The surface covered by this binder centred on a hydrophobic patch of tryptophan, methionine and tyrosine side chains, bordered by the polar residues of a helix on one side and an exposed arginine on the other. It belonged to a Sphingomonadales protein annotated as RNA signal recognition particle, of which the sequence here may be a single domain.

Target sequence: MVAGDDETPGYVDGCLTPVAAADRDAYLAFAADSATIFRDHGALRVVEGWGDDVPAGTHTDYARAVNLRDGEVACYSWIEWPSKDARDAGWQAVMADPRMADRAMPFDGRRMVYGGFVPIFDRRFGAEA

Starting binder sequence: INPDFLYFMYRFLYNQAKEKKSVKDAKQAIDAAKKYKKASDDDQEEVKEFLKKAKKLLKKLEQ

Modelled complex:
Amino acid sequence: MVAGDDETPGYVDGCLTPVAAADRDAYLAFAADSATIFRDHGALRVVEGWGDDVPAGTHTDYARAVNLRDGEVACYSWIEWPSKDARDAGWQAVMADPRMADRAMPFDGRRMVYGGFVPIFDRRFGAEA
Amino acid sequence: INPDFLYFMYRFLYNQAKEKKSVKDAKQAIDAAKKYKKASDDDQEEVKEFLKKAKKLLKKLEQ
Repeated sequence: MVAGDDETPGYVDGCLTPVAAADRDAYLAFAADSATIFRDHGALRVVEGWGDDVPAGTHTDYARAVNLRDGEVACYSWIEWPSKDARDAGWQAVMADPRMADRAMPFDGRRMVYGGFVPIFDRRFGAEA
Repeated sequence: INPDFLYFMYRFLYNQAKEKKSVKDAKQAIDAAKKYKKASDDDQEEVKEFLKKAKKLLKKLEQ
């Protein structure tokens, strides 16, 4: 396992979150703490992408997907799980975890766009030096 | 519990209850929705409609 000891994900959660640009550090802290909780409950990987080059589209775009407001950034993130069963059990455990219970969110969680996806093609290219 | 997290919870649990035909998940969805309705001034009409729908689902699953 030279490139790492990751398992190939059988299921993925995808998220798109509008976050105020000024709250980047608070969002990162929240995301890092959340990632630990997901890992403890069976997640293989969590990635948080902070919108950098997110162009406007003629027919649609990421900003429209979350009704992005002036001064906000679209954050593109995902959670990799071993299987759908593992993902469903993991979320049940996360929702019951006391570390999540009274946790403040540095964004409006009701505006988060979320869904579950089955990988239908997954290819990893070589590791970086 | 953060109301934004309750908002996510009750919708997630309802969808799981439908997909898996799970009485447990349906009950948990109703409980989370009631907590959200109590903890938030927002979405009151929508939560009332959700509770009607979720209770109907629960009744169906328990038969």

The binder, a 63-residue miniprotein, laid its first helix across this surface. All target residues discussed lie between Lys84 and Tyr114, so lower numbers belong to the binder. Every structure and every verdict on binding came from computation, not measurement. Each step mutated the running best and was judged against it.

## Step 1: Asn2→Asp and Phe5→Trp

Together, Asn2→Asp and Phe5→Trp rendered the binder stickier toward the target in the prediction. Asn2 had hydrogen-bonded to the target backbone at Ala101 and Arg103, whereas Asp2 bonded to the backbone of Met105 and rested against Ala104. Phe5 had lain among the target's Met95, Met100 and Met105; the larger tryptophan kept these neighbours and also reached Val94 and Ala101. Either change could have helped, and both were carried forward.

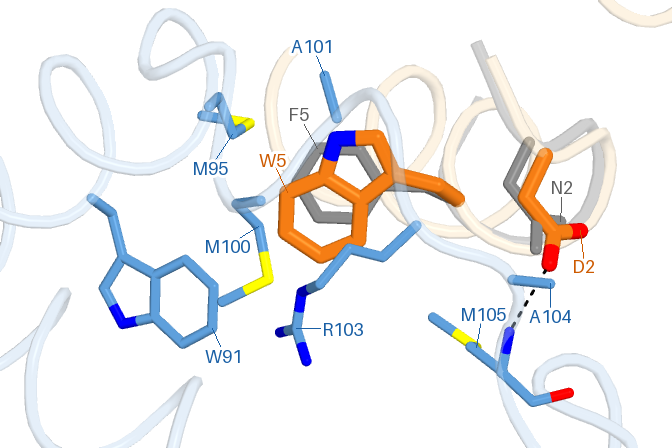
Asn2→Asp and Phe5→Trp, with old side chains in gray, new ones in orange, and target residues, including Met95, Met100, Ala104 and Met105, in blue. Each close-up shows one of several predicted models, with close polar atoms joined by dashes; the text goes by what most predictions agree on, which may be fewer bonds.

## Step 2: Tyr7→Glu

The mutation was Tyr7→Glu, and the binder's predicted hold became far looser. Both side chains lay against the target's Arg110 from the first helix, but glutamate formed no salt bridge despite its complementary charge. The broad tyrosine ring probably offered the arginine a better surface to rest on.

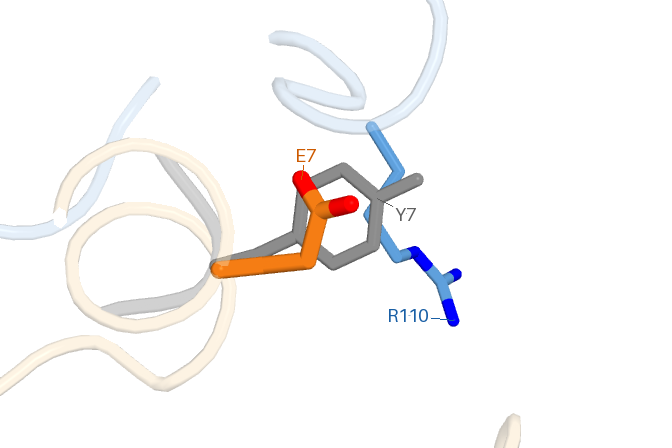
Tyr7→Glu beside the target's Arg110.

## Step 3: Asp2→Val

When Asp2→Val was made, predicted binding went down. Valine touched the target's Arg103 and Ala104 and made a backbone hydrogen bond with Ala101, but the bond to Met105 disappeared, as did the salt bridge from the binder's Asp4 to Arg110. A polar residue may have positioned this opening loop better, and Asp2 stayed.

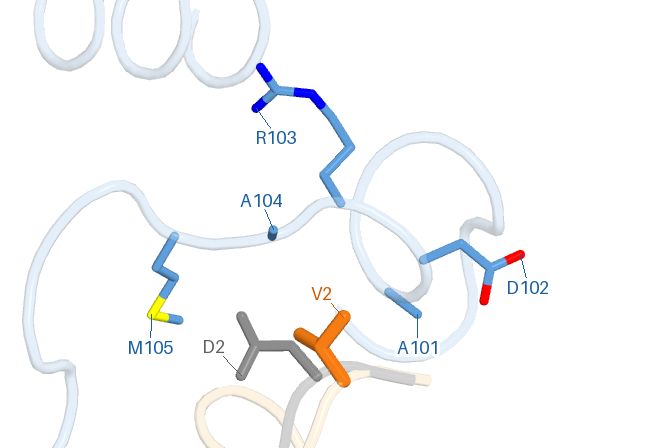
Asp2→Val beside target residues Ala101 through Met105.

## Step 4: Asp4→Ser

Asp4→Ser was evaluated next, and the resulting binder was predicted to be about as tight as the running best. Serine kept the hydrogen bond to the backbone of the target's Gly109. It gave up the salt bridge with Arg110 but also removed a negative charge near Asp108, while the binder's Tyr36 gained a hydrogen bond to Arg110. These effects plausibly cancelled, and Asp4 was retained.

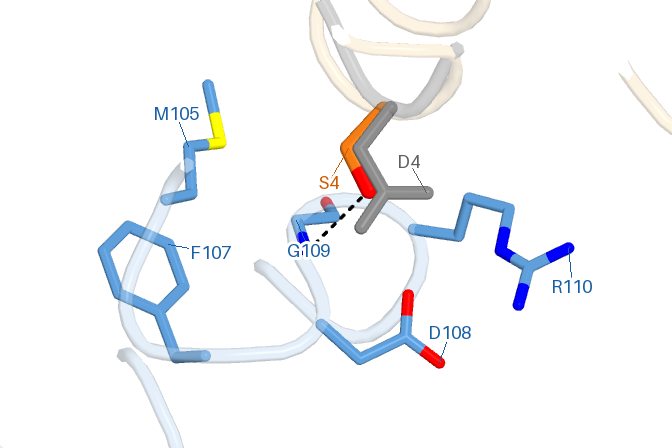
Asp4→Ser with the target's Asp108, Gly109 and Arg110.

## Step 5: Phe12→Ile

For the Phe12→Ile variant, computed binding strength was far lower than for the running best. From the middle of the first helix, Phe12 had spanned the target's Arg87, Trp91 and Met95. Isoleucine met Trp91 and Tyr114 but missed Arg87 and Met95, suggesting that a short, branched side chain could not fill the space of a flat ring.

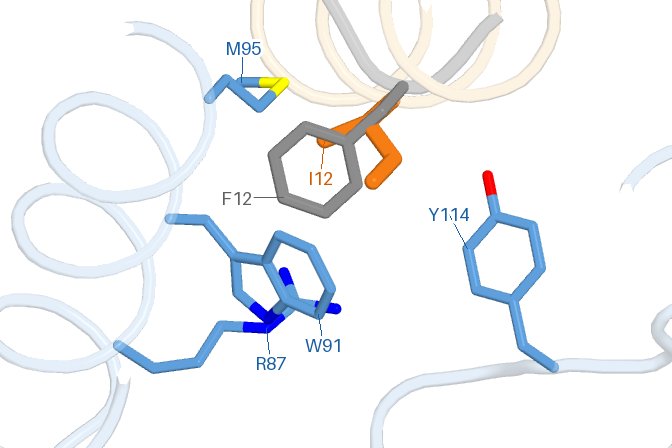
Phe12→Ile among the target's Arg87, Trp91, Met95 and Tyr114.

## Step 6: Arg11→Ile and Phe12→Gln

Combining Arg11→Ile with Phe12→Gln left the modelled binder far less sticky. Arg11 had only grazed the target's Tyr114, whereas Phe12 had sat on the hydrophobic patch. The variant could not be placed reliably on the target, so its contacts were unknown. Loss of the ring was the likelier cause, although the mutations were not separated.

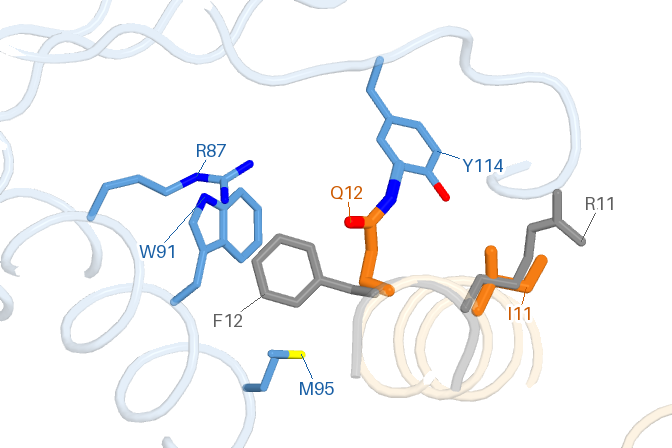
Arg11→Ile and Phe12→Gln with the target's Arg87, Trp91, Met95 and Tyr114.

## Step 7: Asp2→Glu and Phe12→Ile

The mutations were Asp2→Glu and Phe12→Ile, and the effect was a much looser predicted hold. No trustworthy model of the complex emerged to show whether glutamate kept the bond to the target's Met105. Since Phe12→Ile alone had been very damaging, it could explain the result, leaving the effect of Glu2 unresolved.

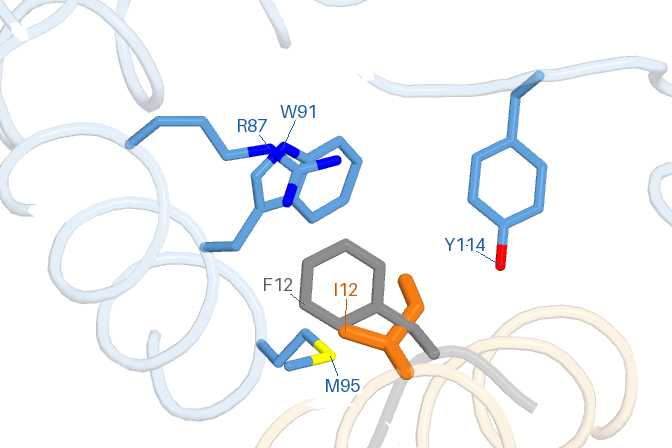
Phe12→Ile with the target's Arg87, Trp91, Met95 and Tyr114.

## Step 8: Trp5→Val

With Trp5→Val in the binder, predicted binding fell steeply. Tryptophan had covered the target's methionine cluster along with Val94 and Ala101, and without it the binder's position became uncertain. Valine is hydrophobic too, but it was presumably too small to span this surface.

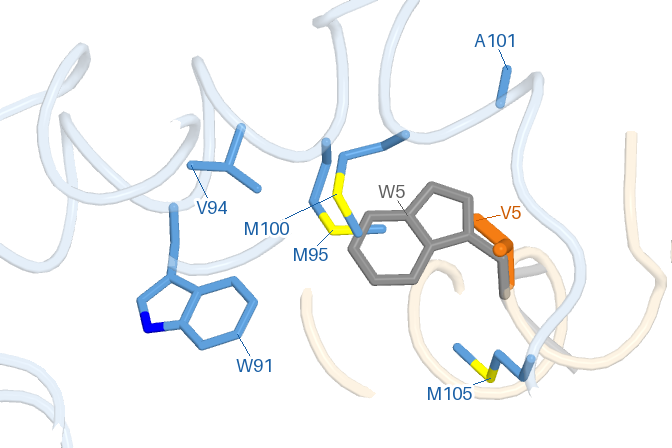
Trp5→Val near the target's Val94, Met95, Met100 and Met105.

## Step 9: Asp25→Ile

The mutation under evaluation was Asp25→Ile, and it gave a tighter predicted binder than the running best. Asp25, in the second helix, had hydrogen-bonded to the target's Gln92. Isoleucine only brushed that residue, but the binder's Gln16 now bonded to it instead. The benefit may have come from this change of partner, or from removing a charge that was costly to shield from water. Ile25 was carried forward.

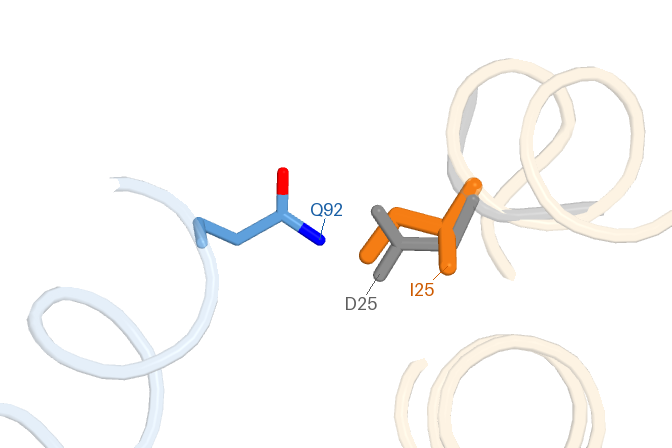
Asp25→Ile beside the target's Gln92.

## Step 10: Glu19→Gln

Predicted binding strength for the Glu19→Gln variant seemed level with the running best. Late in the first helix, Glu19 had formed a salt bridge with the target's Lys84 while lying near the like-charged Asp88. Neutral glutamine hydrogen-bonded to Lys84, probably shedding attraction and repulsion in similar measure. Glu19 stayed.

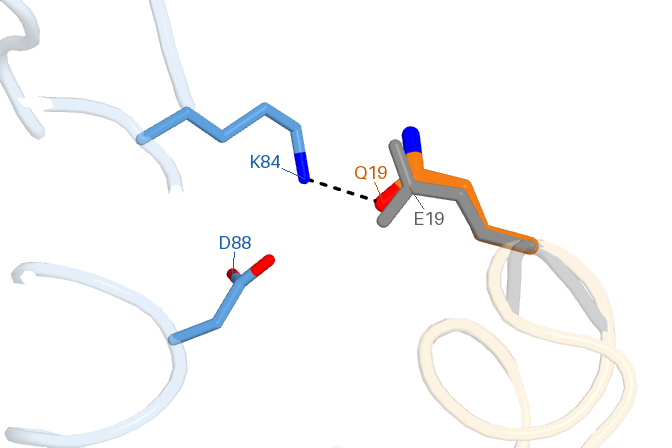
Glu19→Gln with the target's Lys84 and Asp88.

## Step 11: Trp5→Ile

Trp5→Ile made the binder much less sticky in the prediction. In place of tryptophan's broad contact, isoleucine merely skimmed the target's Met100, Arg103 and Met105. The binder's Leu13 also lost touch with Met95, and its Gln28 lost a hydrogen bond to Gln92. As with valine, a branched aliphatic side chain appeared unable to fill the site.

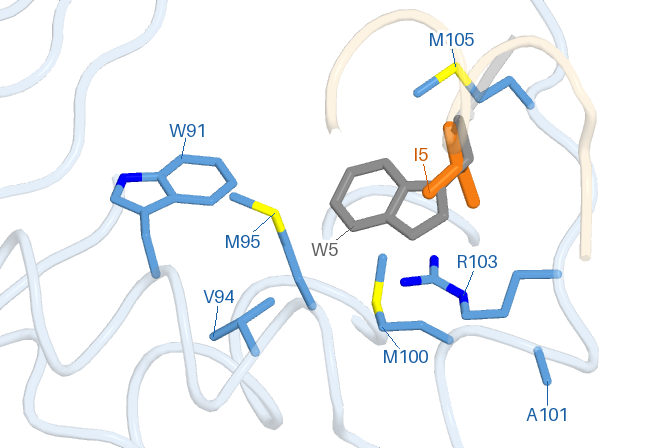
Trp5→Ile near the target's Met95, Met100, Arg103 and Met105.

## Step 12: Trp5→Phe

The mutation Trp5→Phe restored the starting residue, and the predicted hold was neither appreciably tighter nor looser. Phenylalanine covered less, meeting the target's Met95 and Met100, and the binder's Phe12 lost a contact with Tyr114. An aromatic ring thus seemed to matter more than tryptophan's extra area. This hinted that Asn2→Asp had contributed in step 1, although the binder had since acquired Ile25. Trp5 was kept.

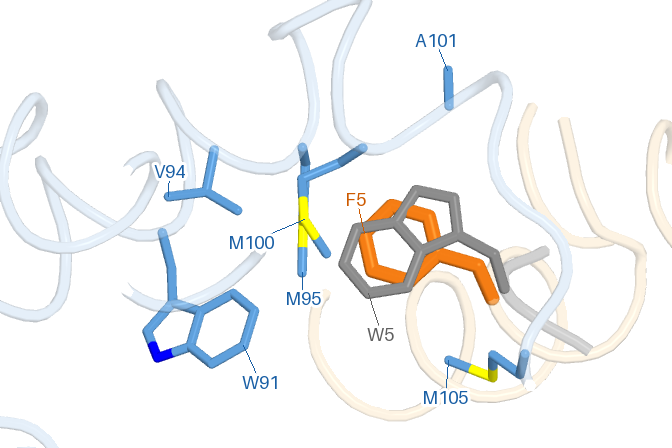
Trp5→Phe near the target's Trp91, Met95, Met100 and Met105.

## Step 13: Asp42→Glu

When Asp42→Glu was introduced, predicted binding stayed put. Both acids formed a salt bridge from this binder loop to the target's Arg110. The longer glutamate also lay against the arginine, to no evident advantage, and was not adopted.

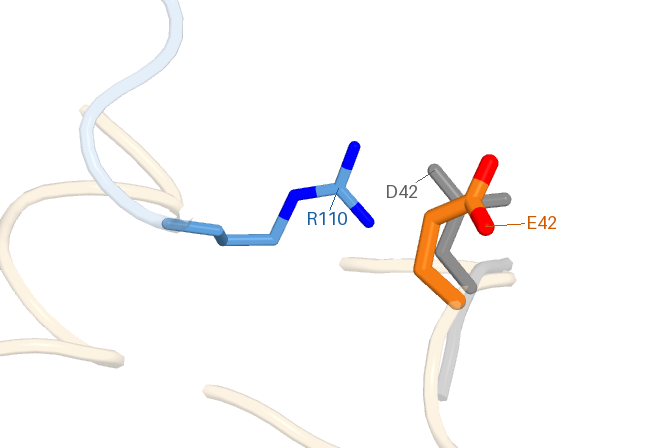
Asp42→Glu beside the target's Arg110.

## Step 14: Phe8→Tyr

Evaluation of Phe8→Tyr gave a binder predicted to be far looser than the running best. Phe8, in the first helix, had nestled among the target's Trp91, Met95, Met112 and Tyr114. Tyrosine lost Met112; elsewhere, the binder's Trp5 parted from Val94 and Met95, and Phe12 from Arg87. New hydrogen bonds from Trp5 to the Met100 backbone and from Gln16 to Asp88 did not compensate. The added hydroxyl probably fitted poorly in this nonpolar site and disturbed the neighbouring rings.

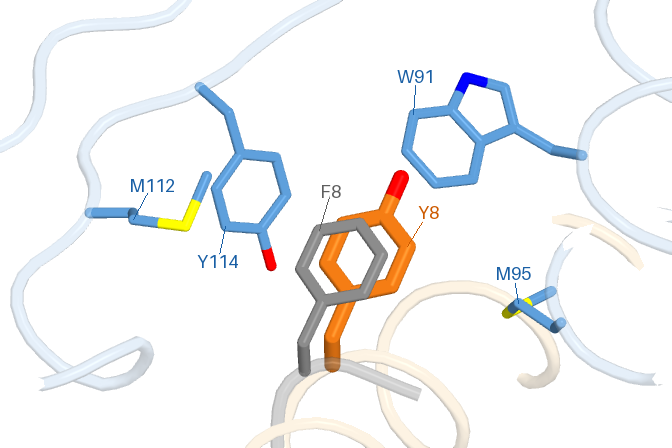
Phe8→Tyr among the target's Trp91, Met95, Met112 and Tyr114.

## Step 15: Asp43→Glu

The Asp43→Glu variant had a computed binding strength close to that of the running best. Like its loop neighbour, Asp43 formed a salt bridge with the target's Arg110 in this comparison, and glutamate preserved it while adding some packing. Charge seemed to count for more than length, and Asp43 remained.

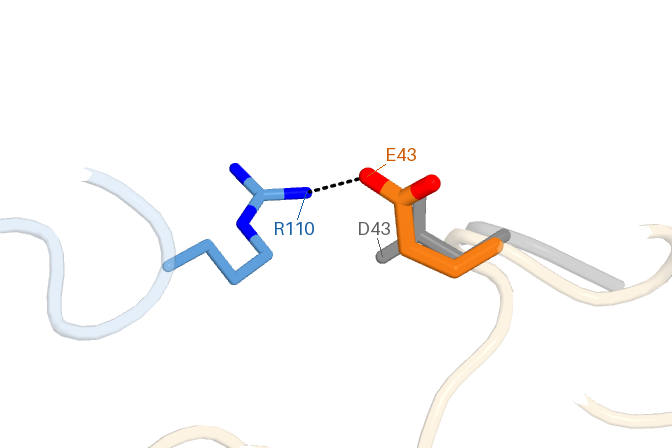
Asp43→Glu beside the target's Arg110.

## Step 16: Leu13→Ile

Leu13→Ile rendered the modelled binder less sticky. Both isomers touched the target's Met95, but the binder's Asp2 lost contact with Ala104, Trp5 with Ala101, and Phe8 with Met95. Branching closer to the backbone may have shifted how the first helix sat. The mutation was dropped.

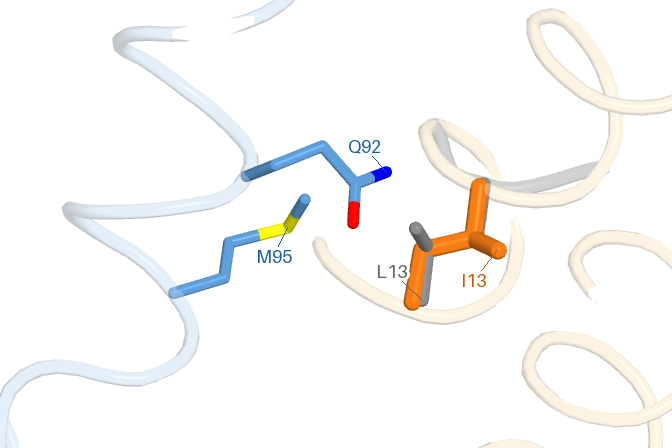
Leu13→Ile with the target's Gln92 and Met95.

## Step 17: Leu13→Asn

The mutation was Leu13→Asn, and the predicted hold became tighter. Asparagine kept leucine's contact with the target's Met95 and added a hydrogen bond to Gln92. The binder's Gln16 gained a hydrogen bond to Asp88 and Ile25 settled against Gln92, although Phe8 lost Met95 and Phe12 lost Tyr114. Position 13 lay where the hydrophobic patch met its polar rim, which may explain why a small amide suited it. Asn13 was carried forward.

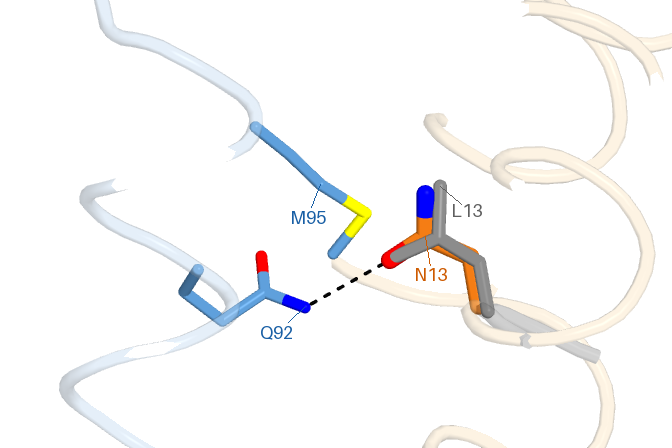
Leu13→Asn with the target's Gln92 and Met95.

## Step 18: Arg11→His

With Arg11→His, predicted binding stayed essentially where it was. Histidine, like arginine, made only glancing contact with the target's Tyr114, suggesting that this first-helix position contributed little. Arg11 was retained.

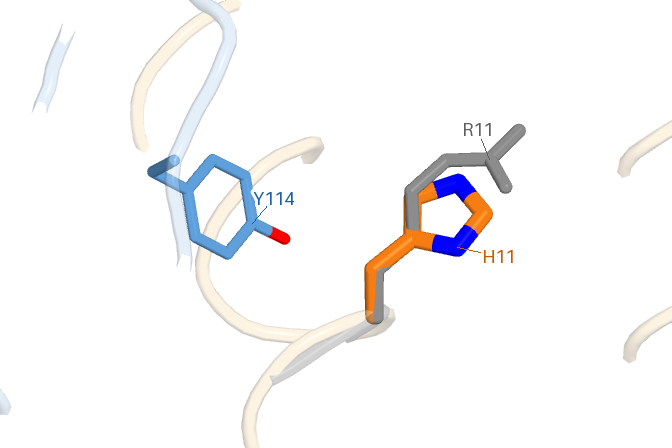
Arg11→His near the target's Tyr114.

## Step 19: Asp42→Glu

Asp42→Glu was evaluated again, now alongside Asn13, and the binder was predicted to be about as tight as the running best. Either acid made the salt bridge with the target's Arg110, so the extra reach again seemed unnecessary. Asp42 stayed.

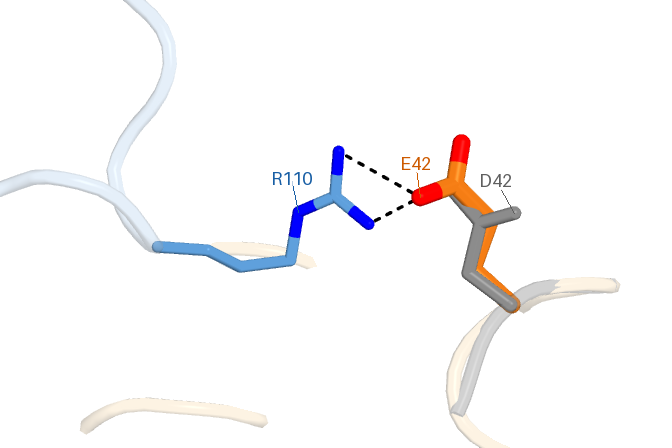
Asp42→Glu with the target's Arg110.

## The final design and its target

The overall best was the design from step 17, carrying Asn2→Asp, Phe5→Trp, Leu13→Asn and Asp25→Ile. It was predicted to bind far better than the starting design, and its interface was modelled with confidence.

Final binder sequence: IDPDWLYFMYRFNYNQAKEKKSVKIAKQAIDAAKKYKKASDDDQEEVKEFLKKAKKLLKKLEQ

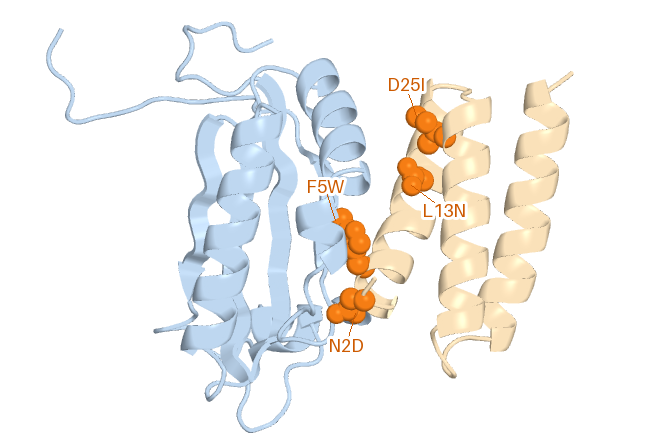
The whole final complex, with the target in pale blue, the binder in pale orange, and side chains that differ from the start as orange spheres.

Above all, the predictions favoured a row of aromatic rings along the binder's first helix, covering the target's Trp91 and nearby methionines: tryptophan or phenylalanine at position 5, and phenylalanine at 8 and 12. Beside them, they favoured tyrosine at 7 against the target's Arg110.

Around that core, the preferred residues were aspartate at 2, bonded to the target backbone, and asparagine at 13 and isoleucine at 25, which joined Gln16 around the target's Gln92. The outer positions were more tolerant, accepting serine at 4, histidine at 11, glutamine at 19, and either acid at 42 or 43.

The choices to avoid, by these predictions, were branched aliphatic residues in place of the rings at 5 and 12, an added hydroxyl at 8, glutamate at 7 and, less severely, valine at 2 or isoleucine at 13.